User: What is the target, and where does the binder sit on it?

Advisor: The target is bS16, a protein of the bacterial small ribosomal subunit. The site spans strands, a helix and nearby loops, mixing hydrophobic and charged side chains. All structures and binding effects here are computed predictions, not measurements.

User: The target sequence is: MVVIRMARGGAKKRPFYHIVVADSRSRRDGRFIERLGFYNPIGAVAELRIDKERAAYWLSQGAQPSDTVAGFLKKEGVSKTGVASV

The starting nanobody is: EVQLVESGGGLVQPGRSLTLSCAASGFTVSTYLMGWYRQAPGKQRELVAAIFDDLTDYIDSVRGRFTISRDNAKNSIYLQMNSLRPEDTALYYCARTDLIAGTGRLEHYWGQGTQVTVSS

Computed backbone of the complex, before any changes:
């Protein structure tokens, strides 16, 4: 029901993604509950930001991350029990 | 060991097509952010197309002409390149993109690259 996923944003012709908490039935690029961060594949240095504390909170509430988001959260030490040092 | 092996490059005339392949080993392509990049002579390496989760995306100059796809059974990704132009000439790389923990920066695992040359 509640998911953590990437949603296309930014300029129509330039790849950019928000990382959002949303209802799985909502359009990917539509309404969402909370924005946790972004993935920007374009520019001088590609980057990814995610609010670790808010991500851990939503995981503790049963939110289901997509495969790619789950991989990033694991890399950052984020789980439903909190944020570990990495 | 993470390995990526590109193939399918070549010399083609403008307007023709090529299919690039990337065979991955040491990880499962379906669970990672994968992409095709290219580097033309004298230019920096640039993203061409990305595939992750159920999403695909492209830079504007190739949108509508190139298609990235994934075959999970073969643990491979592909780039179908149609309507090739001289400006598509470049060394094409397959990449797996990872987050460098705690930095917000990304790192890539690259293949060796496959050359695509579009010329009369």
């Amino acid at each position: 029901m509640v998911v953590i996923r990437m949603a296309r944003g930014g300029a129509k012709k330039r790849p950019f993604y928000h990382i959002v908490v949303a209802d799985s039935r909502s359009r990917r690029d539509g309404r969402f509950i909370e924005r946790l961060g972004f993935y920007n594949p374009i520019g001088a240095v590609a980057e990814l930001r995610i609010d670790k504390e808010r991500a851990a909170y939503w995981l503790s509430q049963g939110a289901q991350p997509s495969d790619t988001v789950a991989g990033f959260l694991k890399k950052e030490g984020v789980s439903k029990t909190g944020v570990a040092s990495v | 060991e993470v390995q990526l092996v590109e193939s399918g490059g070549g010399l083609v005339q403008p307007g023709r097509s090529l299919t690039l392949s990337c065979a991955a080993s040491g990880f499962t392509v379906s669970t990672y952010l994968m992409g095709w990049y290219r580097q033309a002579p004298g230019k920096q390496r640039e993203l061409v197309a990305a595939i992750f989760d159920d999403l695909t995306d492209y830079i504007d100059s190739v949108r509508g002409r190139f298609t990235i796809s994934r075959d999970n059974a073969k643990n491979s990704i592909y780039l179908q390149m149609n309507s090739l132009r001289p400006e598509d000439t470049a060394l094409y790389y397959c990449a797996r993109t990872d987050l460098i923990a705690g930095t917000g920066r990304l790192e890539h695992y690259w293949g060796q690259g496959t050359q695509v040359t579009v010329s009369s």

Numbering runs sequentially along each chain, without an antibody scheme. Taking the best design so far as the parent, what does Gly102Ala/Gly104Ala in CDR3 do?

Advisor: It is predicted to weaken binding greatly. In the parent, the backbone of Gly102 hydrogen-bonds to target Glu76, and that of Gly104 to the backbone of target Leu48. The variant has no reliable placement. Added methyl groups may distort the loop, but the two effects cannot be separated.

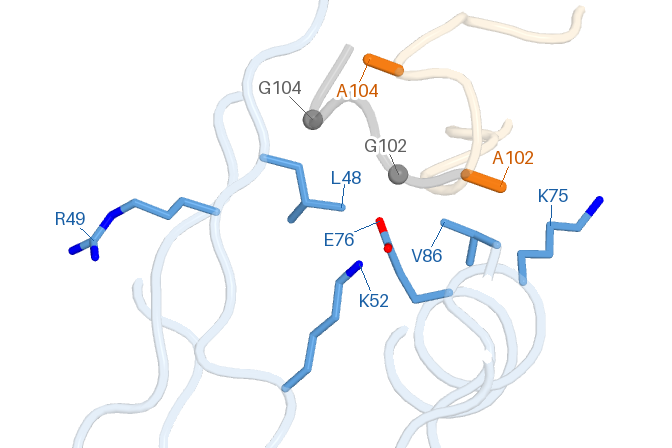
Gly102Ala/Gly104Ala near target Leu48 and Glu76, with old side chains gray, new ones orange and target residues blue. Each close-up shows one of several predicted models, with close polar atoms joined by dashes; only those that persist from model to model count as bonds in the text.

User: What about Phe52Tyr in CDR2?

Advisor: This variant is far less likely to bind, by the model. Phe52 rests against target Met6, Tyr17 and Thr68, whereas tyrosine leaves the docking uncertain. Its hydroxyl may suit this largely nonpolar patch poorly.

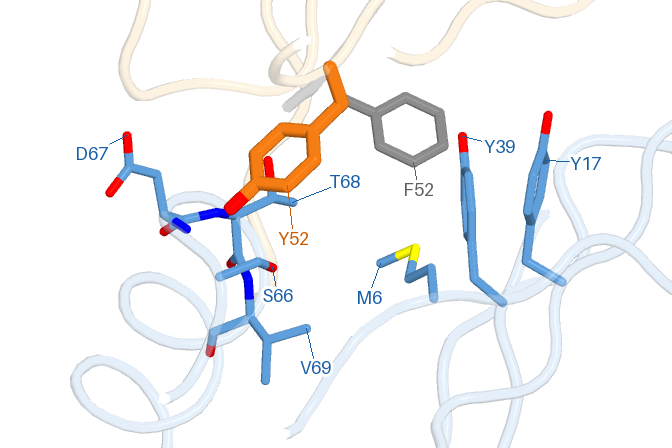
Phe52Tyr overlaid on the parent's pose, near target Met6, Tyr17 and Thr68.

User: And Ala101Gly in CDR3?

Advisor: Binding is predicted to weaken sharply. Ala101 touches target Lys75 and Val86, and with glycine no dependable complex emerges. Losing the methyl may both remove contact and loosen the loop.

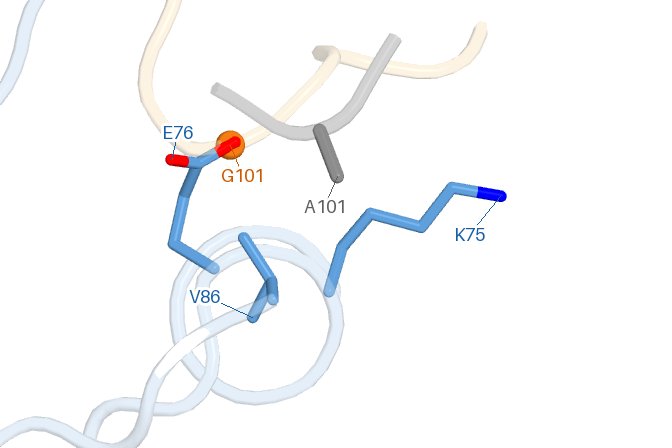
Ala101Gly overlaid on the parent's pose, near target Lys75 and Val86.

User: How does Leu55Ala in CDR2 fare?

Advisor: It is predicted to bind much more weakly. Leu55 lies against target Arg28, which alanine is probably too short to reach, although the variant's position is unresolved.

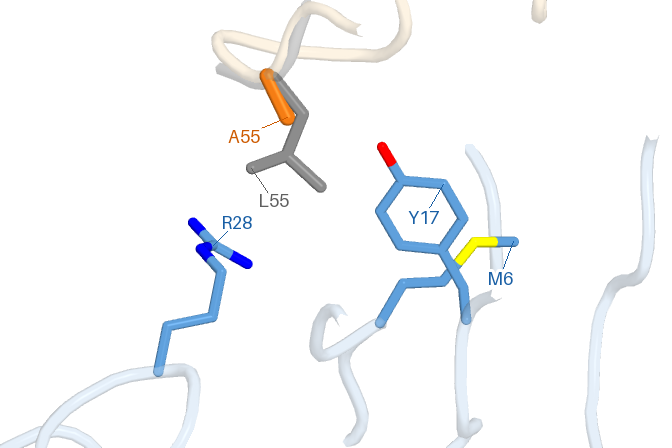
Leu55Ala overlaid on the parent's pose, near target Arg28.

User: What happens with Leu99Val in CDR3?

Advisor: By the model, it is less likely to bind. Leu99 nestles against target Leu48, Phe72 and Glu76. The variant cannot be placed with confidence, but valine may lack the reach for this patch.

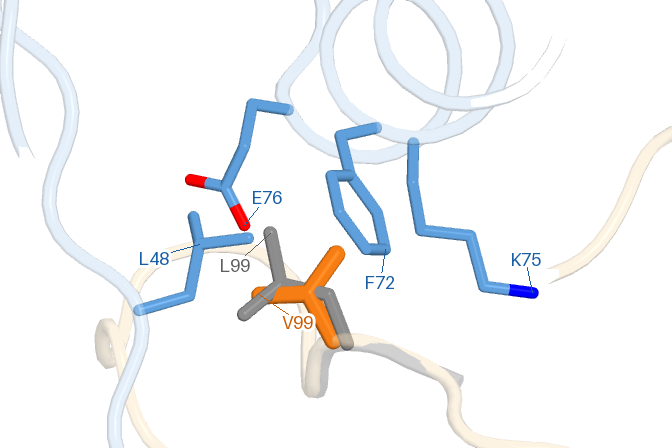
Leu99Val with target Leu48, Phe72 and Glu76.

User: What does Phe52Ile in CDR2 do?

Advisor: It is predicted to strengthen binding, and this variant becomes the parent. Ile52 keeps target Met6, Tyr17 and Thr68 and adds Tyr39. Binder Leu33 gains target Thr68, and binder Asp98 forms a salt bridge with target Lys75, while binder Asp57 loses target Tyr17. A compact, branched hydrophobe seems to fit better than a ring.

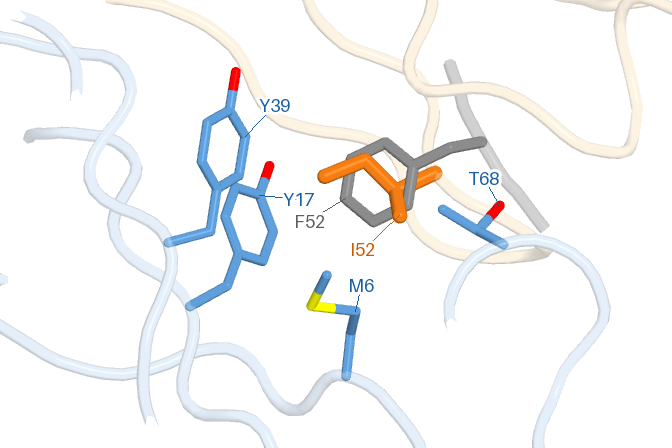
Phe52Ile with target Met6, Tyr17, Tyr39 and Thr68.

User: And Ser30Arg/Leu33Ile in CDR1?

Advisor: The variant is predicted to bind more tightly, so both mutations join the parent. Ser30 only grazes target Asp67 and Thr68, whereas the longer, positive Arg30 forms a salt bridge with Asp67. Ile33 keeps leucine's contacts with target Tyr39, Thr68 and Phe72. Binder Asp57 regains target Tyr17, and binder Asp98 loses its bridge. The new charge pair plausibly helps, but neither mutation is tested alone.

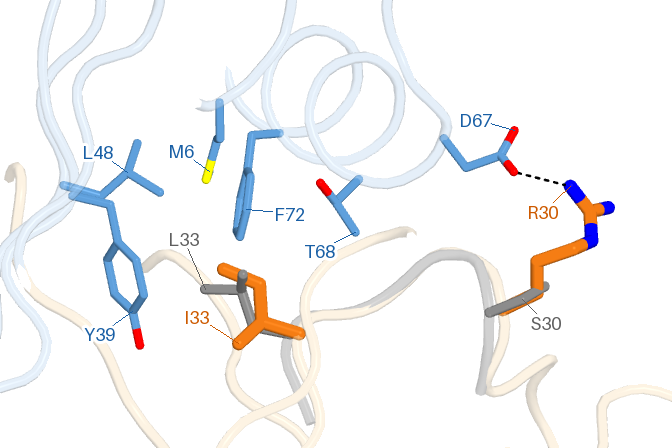
Ser30Arg/Leu33Ile with target Tyr39, Asp67, Thr68 and Phe72.

User: How about Leu99Gly in CDR3?

Advisor: This mutation is predicted to weaken binding. Gly99 makes a backbone hydrogen bond to target Lys75 but gives up the packing against target Leu48, Phe72 and Glu76. New salt bridges from binder Asp98 and Glu107 to that lysine apparently do not compensate.

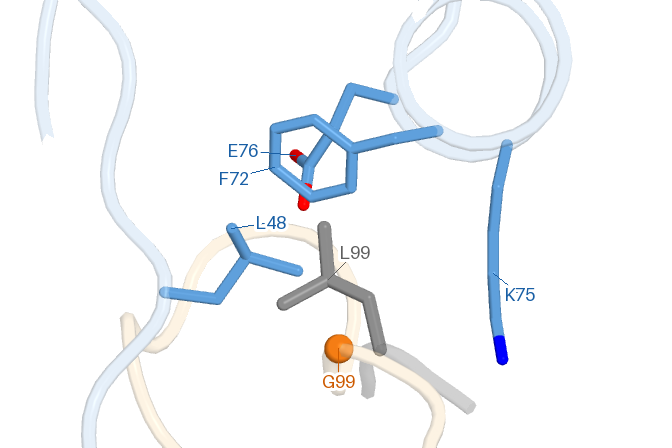
Leu99Gly with target Leu48, Phe72, Lys75 and Glu76.

User: And Leu99Lys?

Advisor: Predicted binding is about the same, so leucine stays. Lysine's long carbon chain preserves the packing, and the residue adds a salt bridge to target Glu76 and a backbone hydrogen bond to target Lys75. Losses elsewhere, including the bridge from binder Asp54 to target Arg28, may offset these gains.

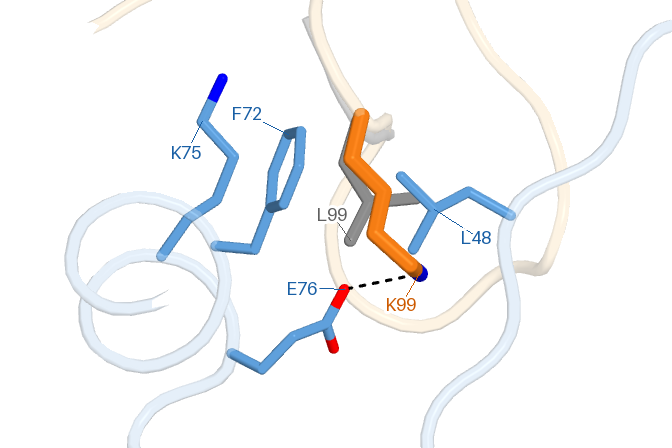
Leu99Lys with target Leu48, Phe72, Lys75 and Glu76.

User: What follows from Leu106Glu in CDR3?

Advisor: The model makes this variant much less likely to bind. Leu106 sits against target Tyr39, Ala46 and Glu47, and glutamate yields no trustworthy arrangement. A negative charge is probably costly on a hydrophobic surface beside another acid.

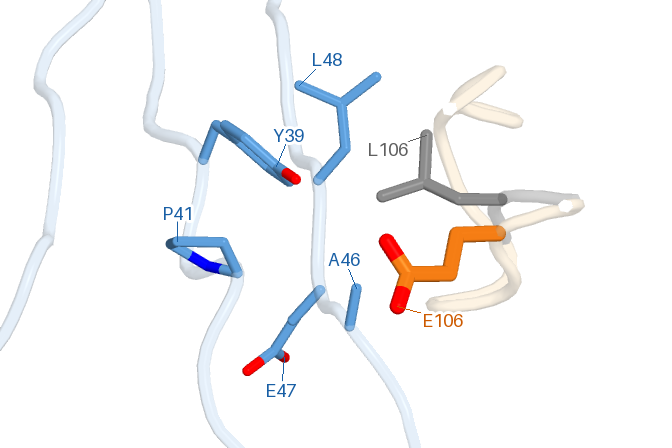
Leu106Glu with target Tyr39, Ala46 and Glu47.

User: What about its neighbor, Arg105Lys?

Advisor: Predicted binding is essentially unchanged, and the parent stays. Neither side chain holds a lasting contact with the target, which may explain why this charge-preserving swap is tolerated.

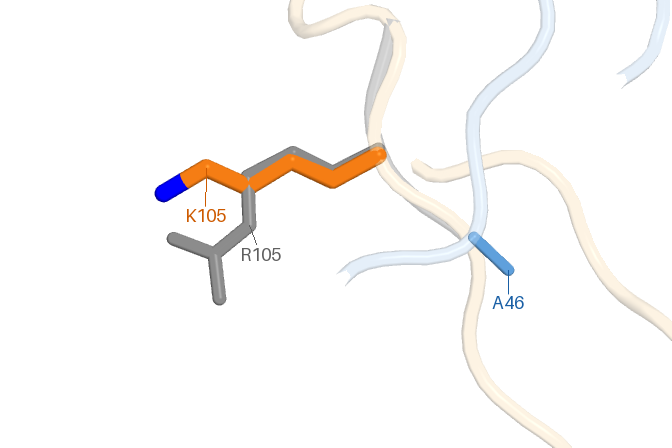
Arg105Lys near target Ala46.

User: How does Asp53Trp in CDR2 fare?

Advisor: It is predicted to bind far more weakly. Asp53 hydrogen-bonds to target Ser66 and Thr68 and to the backbone of target Asp67 and Thr68. The variant finds no convincing position, probably because a bulky indole cannot replace that network.

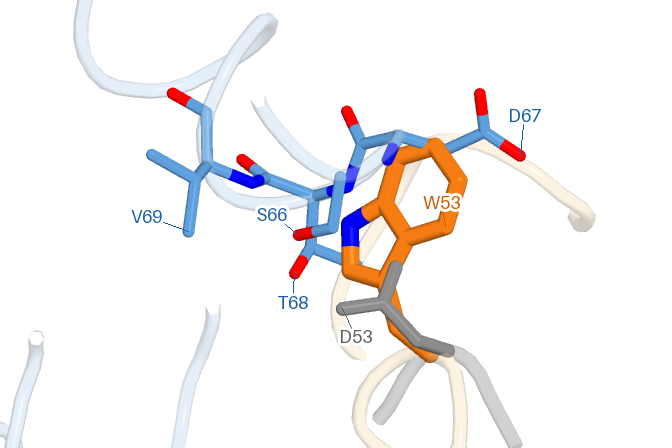
Asp53Trp overlaid on the parent's pose, near target Ser66, Asp67 and Thr68.

User: And Leu99Tyr in CDR3?

Advisor: Tyrosine is predicted to weaken binding greatly. It retains leucine's packing partners and adds hydrogen bonds to target Glu76 and, through its backbone, Lys75, so local contacts do not explain the result. The ring may shift the binder, since its distant Asp57 and Arg63 lose contacts with target Arg8 and Lys12.

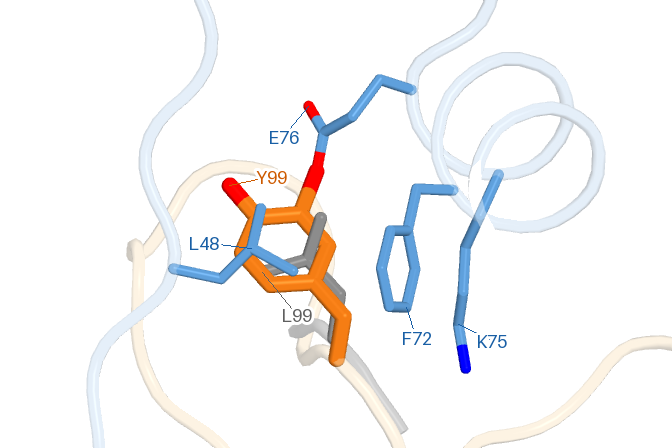
Leu99Tyr with target Leu48, Phe72, Lys75 and Glu76.

User: What does Thr97Gly in CDR3 do?

Advisor: The variant is about as likely to bind as the parent, by the model, and is not carried forward. Thr97 only brushes target Tyr39 and glycine makes no stable contact, so there seems little to lose.

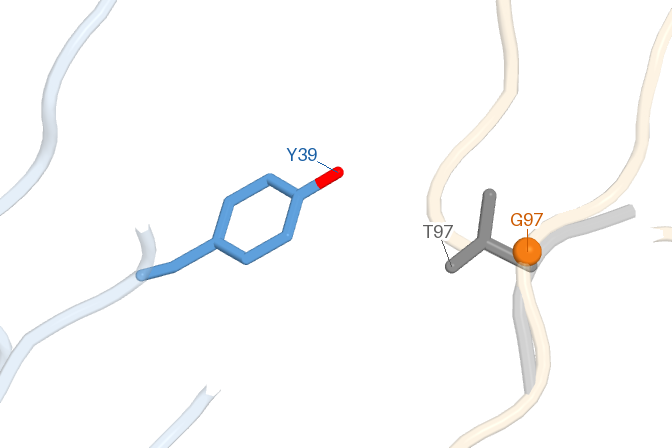
Thr97Gly near target Tyr39.

User: What about Asp57Ser in CDR2?

Advisor: It is predicted to bind more tightly and becomes the parent. Serine gives up packing and a salt bridge with target Arg8 but keeps target Pro15 and the hydrogen bond to Tyr17. Binder Thr31, Leu47 and Leu55 gain contacts with target Asp67, Pro15 and Ala7, respectively. Like charges also separate: binder Asp53 from target Asp67, and binder Arg63 from target Arg8. The smaller residue may let the interface settle better.

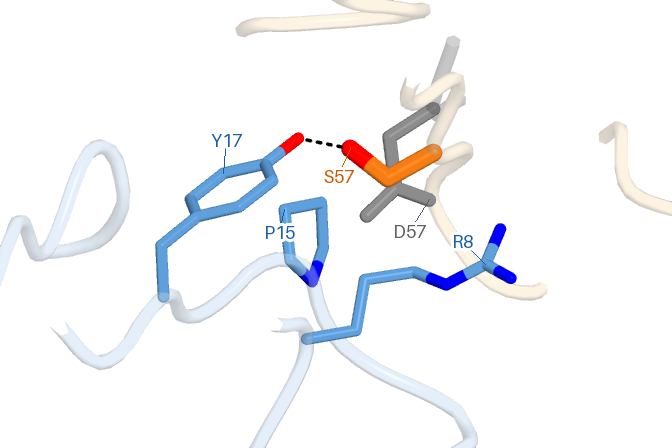
Asp57Ser with target Arg8, Pro15 and Tyr17.

User: And Leu55Tyr in CDR2?

Advisor: Binding is predicted to weaken sharply. In this parent, Leu55 touches target Met6, Ala7, Arg8, Tyr17 and Arg28. Tyrosine keeps these and adds hydrogen bonds to target Arg28, Asp29 and the strand backbone, but binder framework residue Leu47 loses target Pro15, Pro41 and Ile42. Accommodating the ring may pull the framework away.

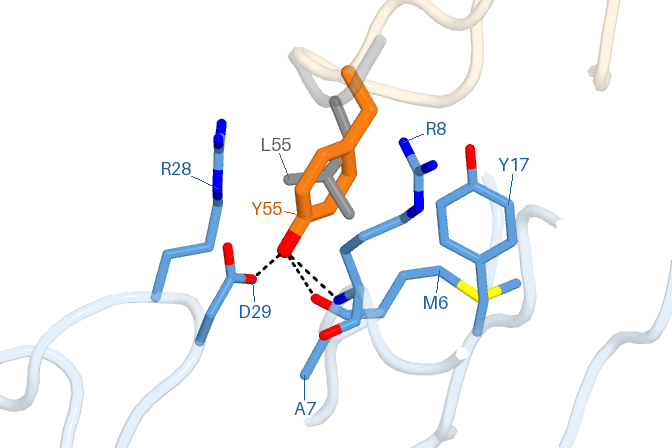
Leu55Tyr with target Met6, Arg8, Arg28 and Asp29.

User: Which design is best overall?

Advisor: The Ser30Arg/Leu33Ile/Phe52Ile/Asp57Ser variant, which has a confidently modeled interface and is predicted to bind far more tightly than the start.

Its sequence is: EVQLVESGGGLVQPGRSLTLSCAASGFTVRTYIMGWYRQAPGKQRELVAAIIDDLTSYIDSVRGRFTISRDNAKNSIYLQMNSLRPEDTALYYCARTDLIAGTGRLEHYWGQGTQVTVSS

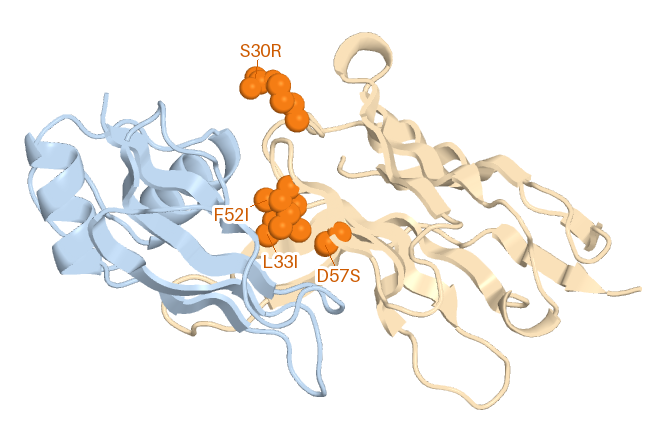
The final complex, with the target pale blue, the binder pale orange and side chains that differ from the start as orange spheres.

User: What does this target want from a binder?

Advisor: In CDR2, the predictions favor a compact hydrophobe at 52 against target Tyr17, Tyr39 and Thr68, aspartate at 53 bonding to target Ser66 and Thr68, leucine at 55, and a small polar residue at 57. In CDR1, they favor Arg30 and Ile33 as a pair, facing target Asp67 and the aromatic Tyr39 and Phe72.

In CDR3, they favor a long, nonaromatic side chain at 99, leucine or lysine, against target Leu48 and Phe72. They also favor keeping binder Ala101, the glycine pair at 102 and 104, and hydrophobic Leu106, while positions 97 and 105 appear more forgiving.

They argue against tyrosine at binder positions 52, 55 or 99, tryptophan at 53, shorter side chains at 55, 99 or 101, and an acid at 106. Fit across the whole interface appears to matter more than extra hydrogen bonds at one position.